# Designing a minibinder against a GntR-family regulator, one mutation at a time

The target is a GntR-family transcriptional regulator from Pseudomonadota; the sequence used may be one domain of it.

Target sequence: MSRAVVREALMRLRDRGLVEKEPYSQWLAGPLTAREITEDYELRACLEPEALRQTAPQLSRETLEAMLARVIQAQNAEQCSLEEIERLEDDLHQQCLSGLQNRKIATLISQAQSPMIINRIFYRLLEIGADEAMLAEHRLIIELLLHGAFDAAALNLKEHLQRARQRMLQRLKVLSVLPEQEVPGYLTRLS

Starting minibinder: MRYEFQAEIIFRDGVSYKVYYDLDDDKIYVVDSDDRVVLTFEPEEAYDGLLDFIVIYLLFKRR

Modelled complex:
Amino acid sequence: MSRAVVREALMRLRDRGLVEKEPYSQWLAGPLTAREITEDYELRACLEPEALRQTAPQLSRETLEAMLARVIQAQNAEQCSLEEIERLEDDLHQQCLSGLQNRKIATLISQAQSPMIINRIFYRLLEIGADEAMLAEHRLIIELLLHGAFDAAALNLKEHLQRARQRMLQRLKVLSVLPEQEVPGYLTRLS
Amino acid sequence: MRYEFQAEIIFRDGVSYKVYYDLDDDKIYVVDSDDRVVLTFEPEEAYDGLLDFIVIYLLFKRR
């Protein structure tokens, strides 16, 4: 049995920017406001396109073809699981950028993950599947990468992040009016 | 019955929760300031469980 599993989980959450480690096993959570989310999207829109431009020549055709197949499968599916949606986000926003040599930029991108974290709740709480527009945007970027059109892929990644921010802000308005009984059961007290 | 303290999660409104590992049943317990268990999950669920707990609190309970 592993007594370190809680600490390991919290360290992963810190690496994603959700908590800050404090002395004496204390962890400060958040914030997670519309401002924080907007700033994370803006940071990503500045940094991810340049990171992609640097990493894209190193991406193998095999890797890109697998990513494209996953997007096409999602476009054709009636429903996508949370795991499938998270894989699509990971493909574009993490795996495509994984070869980045500038570790300071990589750390800033990894810390700006509040949008992906919040999308998890939307998928679980509202059972909202992958957005058709999001899938089309992912597909276009991957197709441009396959054609070696790296500057165009980077530009489209920037525009994708700007559109994703707008979609997220609209989703946050939906959360502000949810009835209490629709809150996910993780906050339900044990009887 | 042998609870080991693991962490305290503090929210910016001053509310905090303690996280324990129970050695007898190999489960993780999230406990409020009144010593009431509000969430239980398996060790392999630690990352996803803590992620969801923290995010739900930040979005719904910080009023």

Every structure and every binding effect described below was computed, and none was measured in a laboratory.

## R12→Y and Y21→H

The first design carried two mutations, R12→Y and Y21→H, and its predicted binding was unchanged from the starting design. Binder R12 sits in the loop after the first strand. There it formed a salt bridge with target E20, hydrogen-bonded through its side chain to the backbone of G30, and packed against L28, G30 and P31. Y12 cannot replace the charge, but it still packed on G30 and P31, and its backbone gained a hydrogen bond with that of A29. On the second strand, Y21 had only slight contact with S2 and V5, while H21 packed on S2. The retained packing and the new backbone bond may have offset the lost salt bridge. The starting design remained the running best.

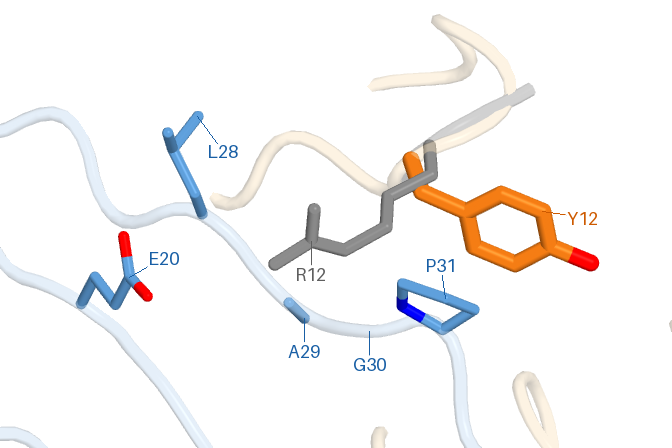
Close-up of R12→Y, with the old side chain in gray, the new one in orange and target residues E20, L28, A29, G30 and P31 in blue. Each close-up shows one of several predicted models, with close polar atoms joined by dashes; some don't hold up in repeat predictions, and the text doesn't count them.

## T40→S

T40→S, on the binder's fourth strand, also left predicted binding about the same. Neither the threonine nor the serine had a steady contact with the target. Both are small and polar, so a muted response is unsurprising. Contacts did change elsewhere: D52 lost its salt bridge with target R120, for example, while F53 began to pack on L190. The running best stayed as it was.

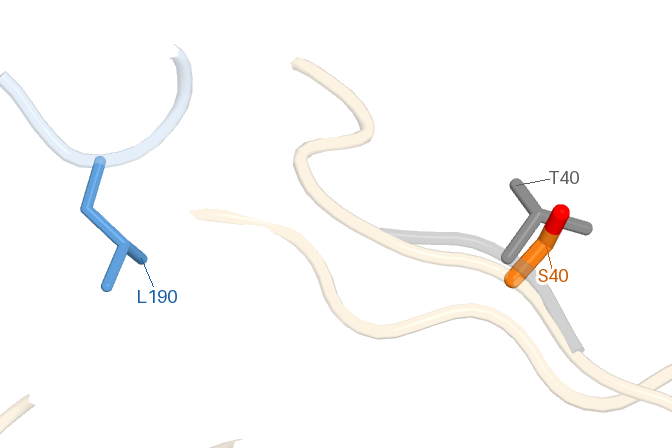
Close-up of T40→S, with target residue L190 drawn.

## L39→S and E45→D

The next design paired L39→S on the fourth strand with E45→D near the start of the binder's helix. It ranked level with the running best, which was kept. L39 had packed on target Y186, and the smaller, polar S39 had no steady contact at all. Position 45 touched nothing steadily with either acid. One reading is that the leucine's single packing contact contributed little, although the two mutations were only tested together.

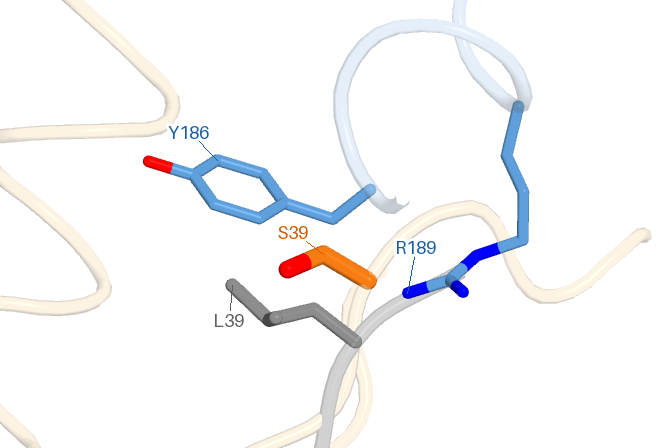
Close-up of L39→S, with target residues Y186 and R189 drawn.

## D52→E and I56→W

Two helix mutations came next, D52→E and I56→W, with no predicted gain or loss overall. D52 formed salt bridges with target R120 and R124, and E52 kept both, as a side chain with the same charge can. I56 had packed on I121, Y186 and L187. The larger, aromatic W56 packed on a different group: E182, V183 and P184. Exchanging one set of packing contacts for another may explain the even result. This design was not carried forward.

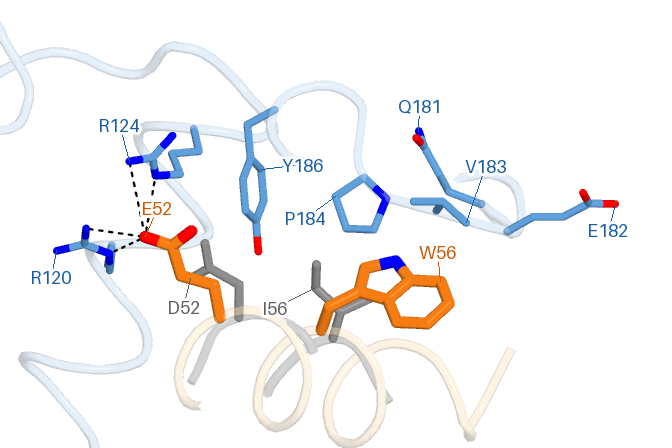
Close-up of D52→E and I56→W, with target residues R120, R124, Q181, E182, V183, P184 and Y186 drawn.

## L39→S and I56→R

This design combined L39→S with I56→R, and it was predicted to bind more tightly than the starting design, so it became the running best. S39 again gave up the packing on target Y186, leaving only slight contact with V183. I56 lost its packing on I121, Y186 and L187, and R56 lay lightly against L125, L175, L178 and P179. The binder also shifted on the target, bringing V37 onto V183 and Y47 onto R120, while D52 lost its salt bridge with R120.

L39→S had made no difference alongside E45→D, which hints that R56 matters more here. No design tested R56 alone, however, and its light contacts do not explain the gain by themselves.

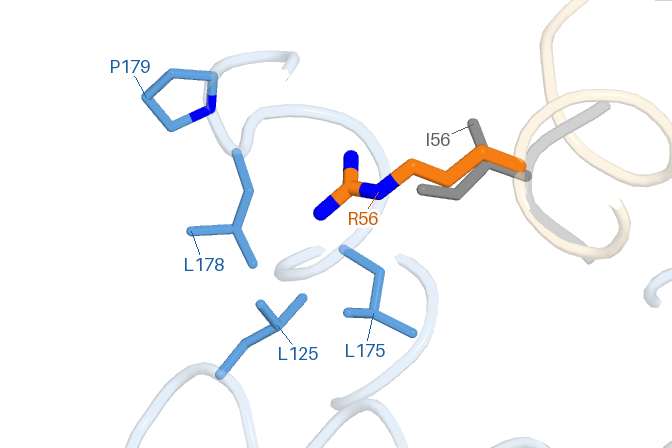
Close-up of I56→R, with the old binder laid onto the new pose and target residues L125, L175, L178 and P179 drawn.

## L51→A

L51→A trimmed a side chain on the helix, and predicted binding held steady. In the running best, L51 packed on target L13, I117 and I121. The much smaller A51 reached only L13. The binder shifted again, and D52 recovered its salt bridge with R120 and packed on I121. Those new contacts may have made up for the lost leucine packing. The running best did not change.

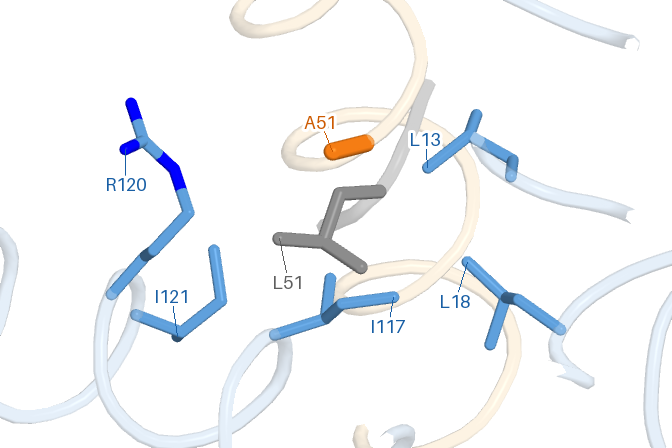
Close-up of L51→A, with target residues L13, L18, I117, R120 and I121 drawn.

## G49→M

G49→M, also on the helix, improved predicted binding and became the new running best, now carrying S39, R56 and M49. Glycine has no side chain to offer, and G49 had no steady contact with the target. M49 came within slight reach of target R124 and Q181. The extra bulk at the edge of the interface may help, but such faint contacts do not fully account for the improvement.

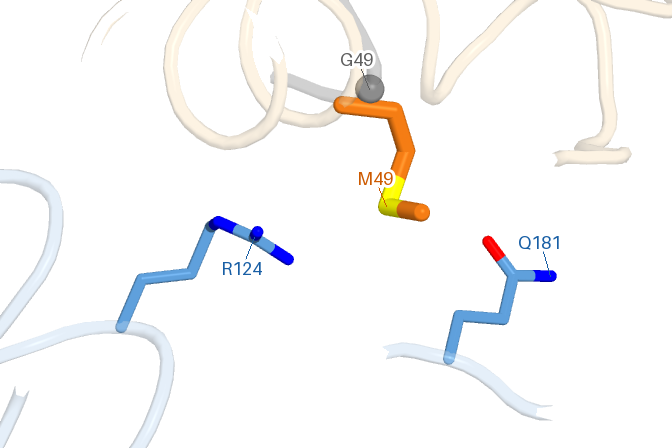
Close-up of G49→M, with target residues R124 and Q181 drawn.

## I10→A and A46→L

I10→A shrank a side chain on the first strand while A46→L enlarged one on the helix. Together they were predicted to destabilize the complex by a large margin, so the running best stood. I10 packed on target Q26 and L28, and its backbone was hydrogen-bonded to those of W27 and A29. A10 kept the backbone bonds and the Q26 contact but lost L28. L46 gained packing, touching V6 and A9 as well as V5.

The binder also shifted, and three tyrosines lost their packing: Y3 and Y20 on L190, and Y29 on L187. Less greasy surface at position 10 and more bulk at position 46 could each have contributed, and this design cannot separate them.

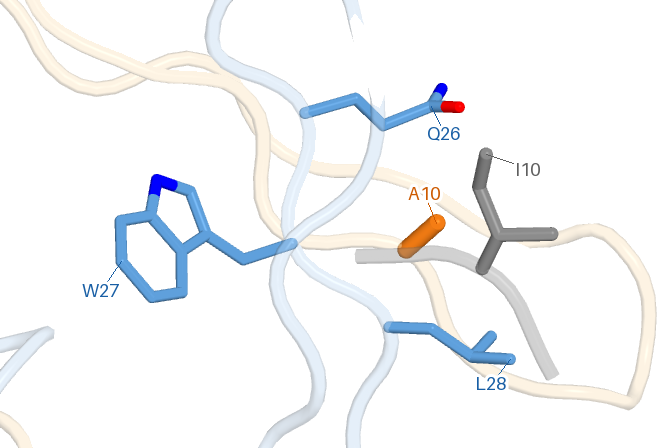
Close-up of I10→A, with target residues Q26, W27 and L28 drawn.

## P43→F and Y47→F

With P43→F and Y47→F, both on the helix, the design ranked about the same as the running best, which was retained. P43 packed on target S2, and so did F43. Y47 packed on A9, R12, L13 and R120 and hydrogen-bonded to R16. F47 lacks the hydroxyl and lost that bond, but it kept the packing and added R16 to it. The preserved aromatic ring probably matters more here than the hydroxyl.

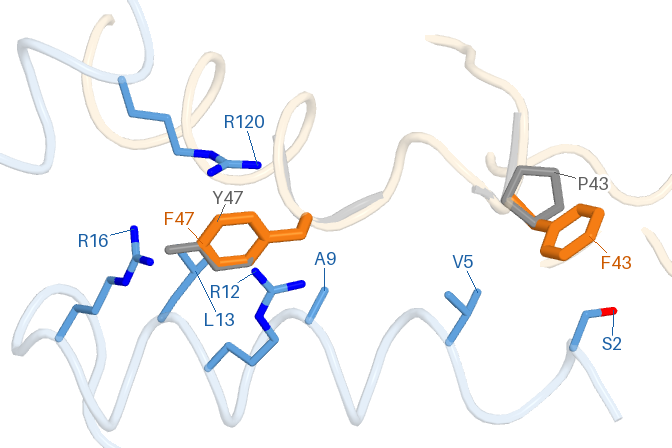
Close-up of Y47→F and P43→F, with target residues S2, V5, A9, R12, L13, R16 and R120 drawn.

## Y21→L and L59→R

Y21→L on the second strand and L59→R near the end of the helix brought a large predicted loss, and the running best was unchanged. Y21 had hydrogen-bonded to target S2 and packed on S2 and R3, whereas L21 packed only on R3. L59 had packed on L32, T33 and I37. R59 kept L32, adding a side-chain hydrogen bond to its backbone, but lost the other two.

The binder shifted, and Y3, Y20 and Y29 again lost their packing on L190 and L187. A charged side chain suits a greasy patch poorly, which may be part of the reason, but the two mutations were never separated.

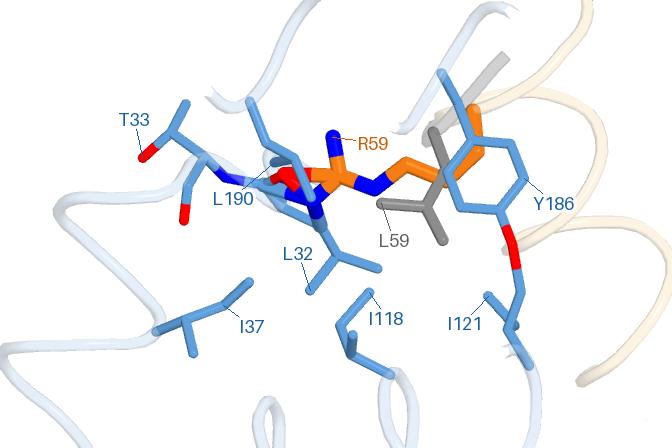
Close-up of L59→R, with the old binder laid onto the new pose and target residues L32, T33, I37, I118, I121, Y186 and L190 drawn.

## Y3→L and I9→L

Two first-strand mutations, Y3→L and I9→L, left predicted binding where it was. Y3 packed on target L190, and so did L3. I9 had slight contact with L10, W27 and A29, and L9 packed on L10. Both swaps kept the side chains greasy, which fits the flat result. The running best carried on.

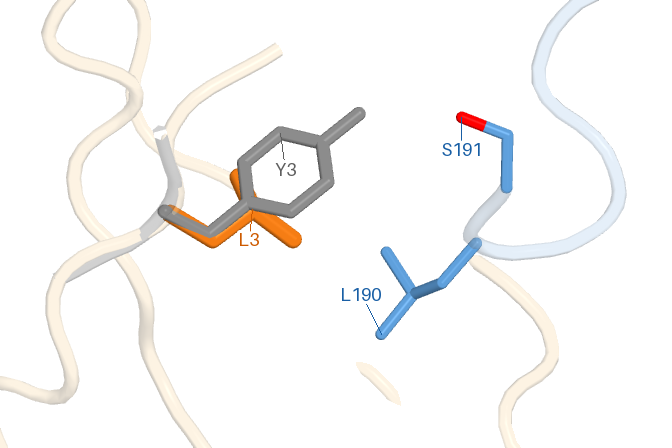
Close-up of Y3→L, with target residues L190 and S191 drawn.

## L23→V

L23→V, in a binder loop, made no predicted difference. L23 had only slight contact with target R3, and V23 had no steady contact. With so little touching the target, a slightly smaller greasy side chain had little to lose. The running best remained in place.

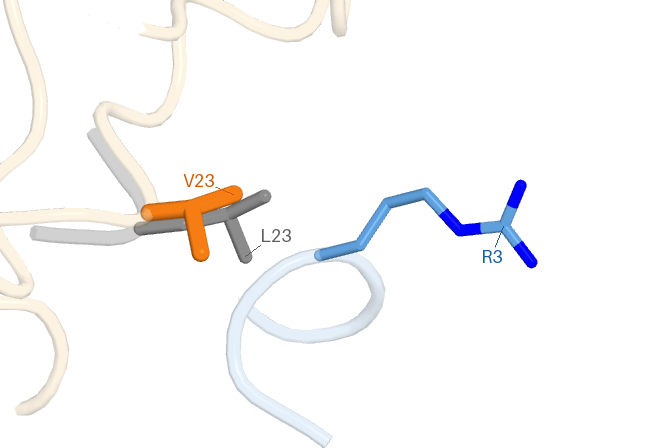
Close-up of L23→V, with target residue R3 drawn.

## Y3→L alone

Tested by itself, Y3→L again ranked level with the running best, which was kept. This time L3 had no steady contact, so the packing on target L190 was gone, and Y47 lost its hydrogen bond to R16. V55 gained packing on I118. The contact between Y3 and L190 therefore looks dispensable in the predictions.

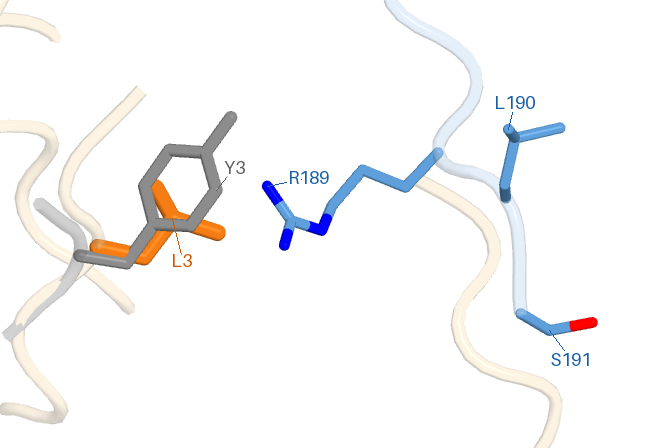
Close-up of Y3→L, with target residues R189, L190 and S191 drawn.

## E4→D and Y20→L

The pair E4→D, on the first strand, and Y20→L, on the second, ranked far lower than the running best, which held its place. D4 kept the salt bridge that E4 had formed with target R3. Y20 had packed on L190, and L20 had no steady contact. Y3 and V31 also came away from L190, as did Y29 from L187.

Losing the aromatic ring at position 20 is the more visible change, but the shorter acid at position 4 cannot be ruled out as a contributor.

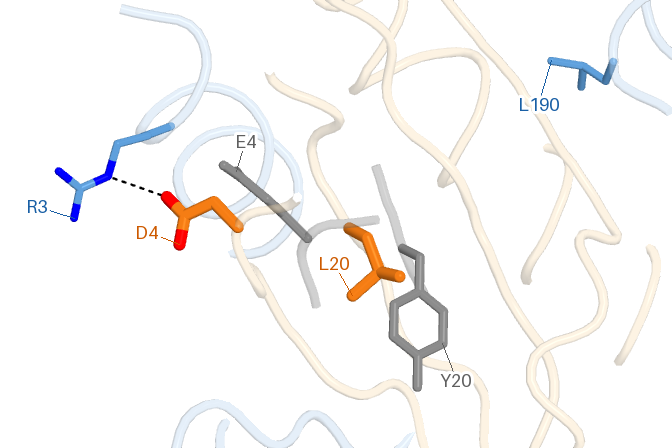
Close-up of E4→D and Y20→L, with target residues R3 and L190 drawn.

## E8→M

E8→M, a single mutation on the first strand, was predicted to weaken binding greatly, and the running best stayed. E8 hydrogen-bonded to target Q26, while its backbone paired with those of S25 and W27. M8 kept the backbone bonds but could only pack on Q26. Y3, Y20 and Y29 lost their packing on L190 and L187 as well. Methionine cannot replace the glutamate's charged, hydrogen-bonding group, which probably accounts for part of the loss.

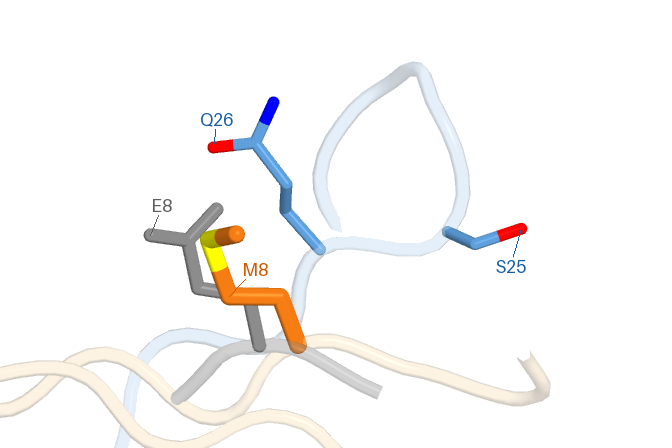
Close-up of E8→M, with target residues S25 and Q26 drawn.

## D34→E

D34→E, in a binder loop, produced no predicted change, so the running best was not replaced. The backbone of D34 had hydrogen-bonded to target R189, and E34 had no steady contact. T40's backbone bond to Q181 and R56's side-chain bond to the backbone of L175 disappeared too. The contacts alone would suggest some loss, and they do not explain why none was predicted.

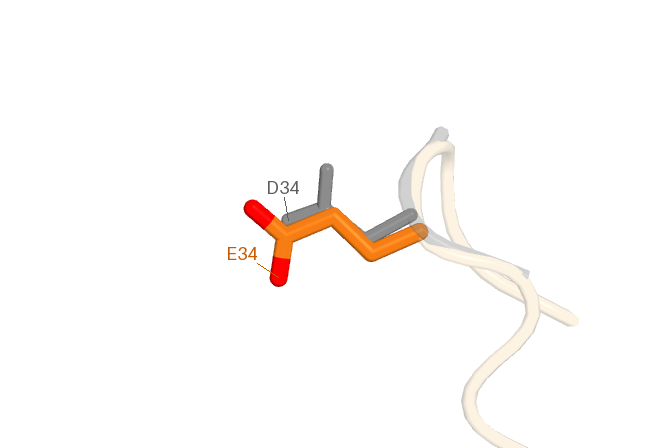
Close-up of D34→E, with no target residue close enough to be drawn.

## The overall best

The overall best design carries L39→S, I56→R and G49→M, and it ranks far higher than the starting design.

Final minibinder: MRYEFQAEIIFRDGVSYKVYYDLDDDKIYVVDSDDRVVSTFEPEEAYDMLLDFIVRYLLFKRR

Its modelled interface is a confident one. R56 hydrogen-bonds through its side chain to the backbones of target L175 and L178, and S39 hydrogen-bonds to Q181.

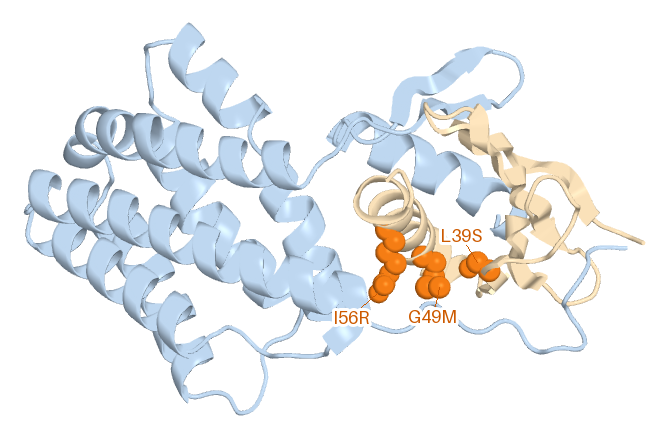
The whole final complex, with the target in pale blue, the binder in pale orange and the side chains that differ from the start shown as orange spheres.

## What this target wants from a binder

The predictions favor a first strand that pairs with the target's backbone at S25, W27 and A29. Position 8 on that strand has the clearest requirement: a glutamate that can hydrogen-bond to Q26, not a greasy methionine. Position 10 holds a greasy isoleucine against Q26 and L28. Shrinking it looks risky, though the evidence comes from a design that also enlarged position 46.

Around L187 and L190, tyrosines at positions 20 and 29 supply aromatic packing. Replacing Y20 coincided with a large predicted loss, alongside a change at position 4. Y3 is more replaceable, since leucine there made no difference in two designs.

On the helix, position 47 favors an aromatic ring, with or without its hydroxyl. Acids at positions 48 and 52 suit target R120 and R124, and position 52 accepted either acid. Position 51 tolerated alanine. Position 59 is best kept greasy against L32, T33 and I37, although the arginine tried there came with a change at Y21.

The gains came at the helix's edge. Methionine at position 49 helped on its own, and arginine at position 56 helped together with serine at position 39. Position 56 also accepted tryptophan without a gain, so it is adaptable rather than strict.

The main things to avoid are losing the acid at position 8, trimming greasy contacts on the first strand, and placing charge in the greasy patch near L32. Small changes at positions 23, 34 and 40 mattered little in these predictions.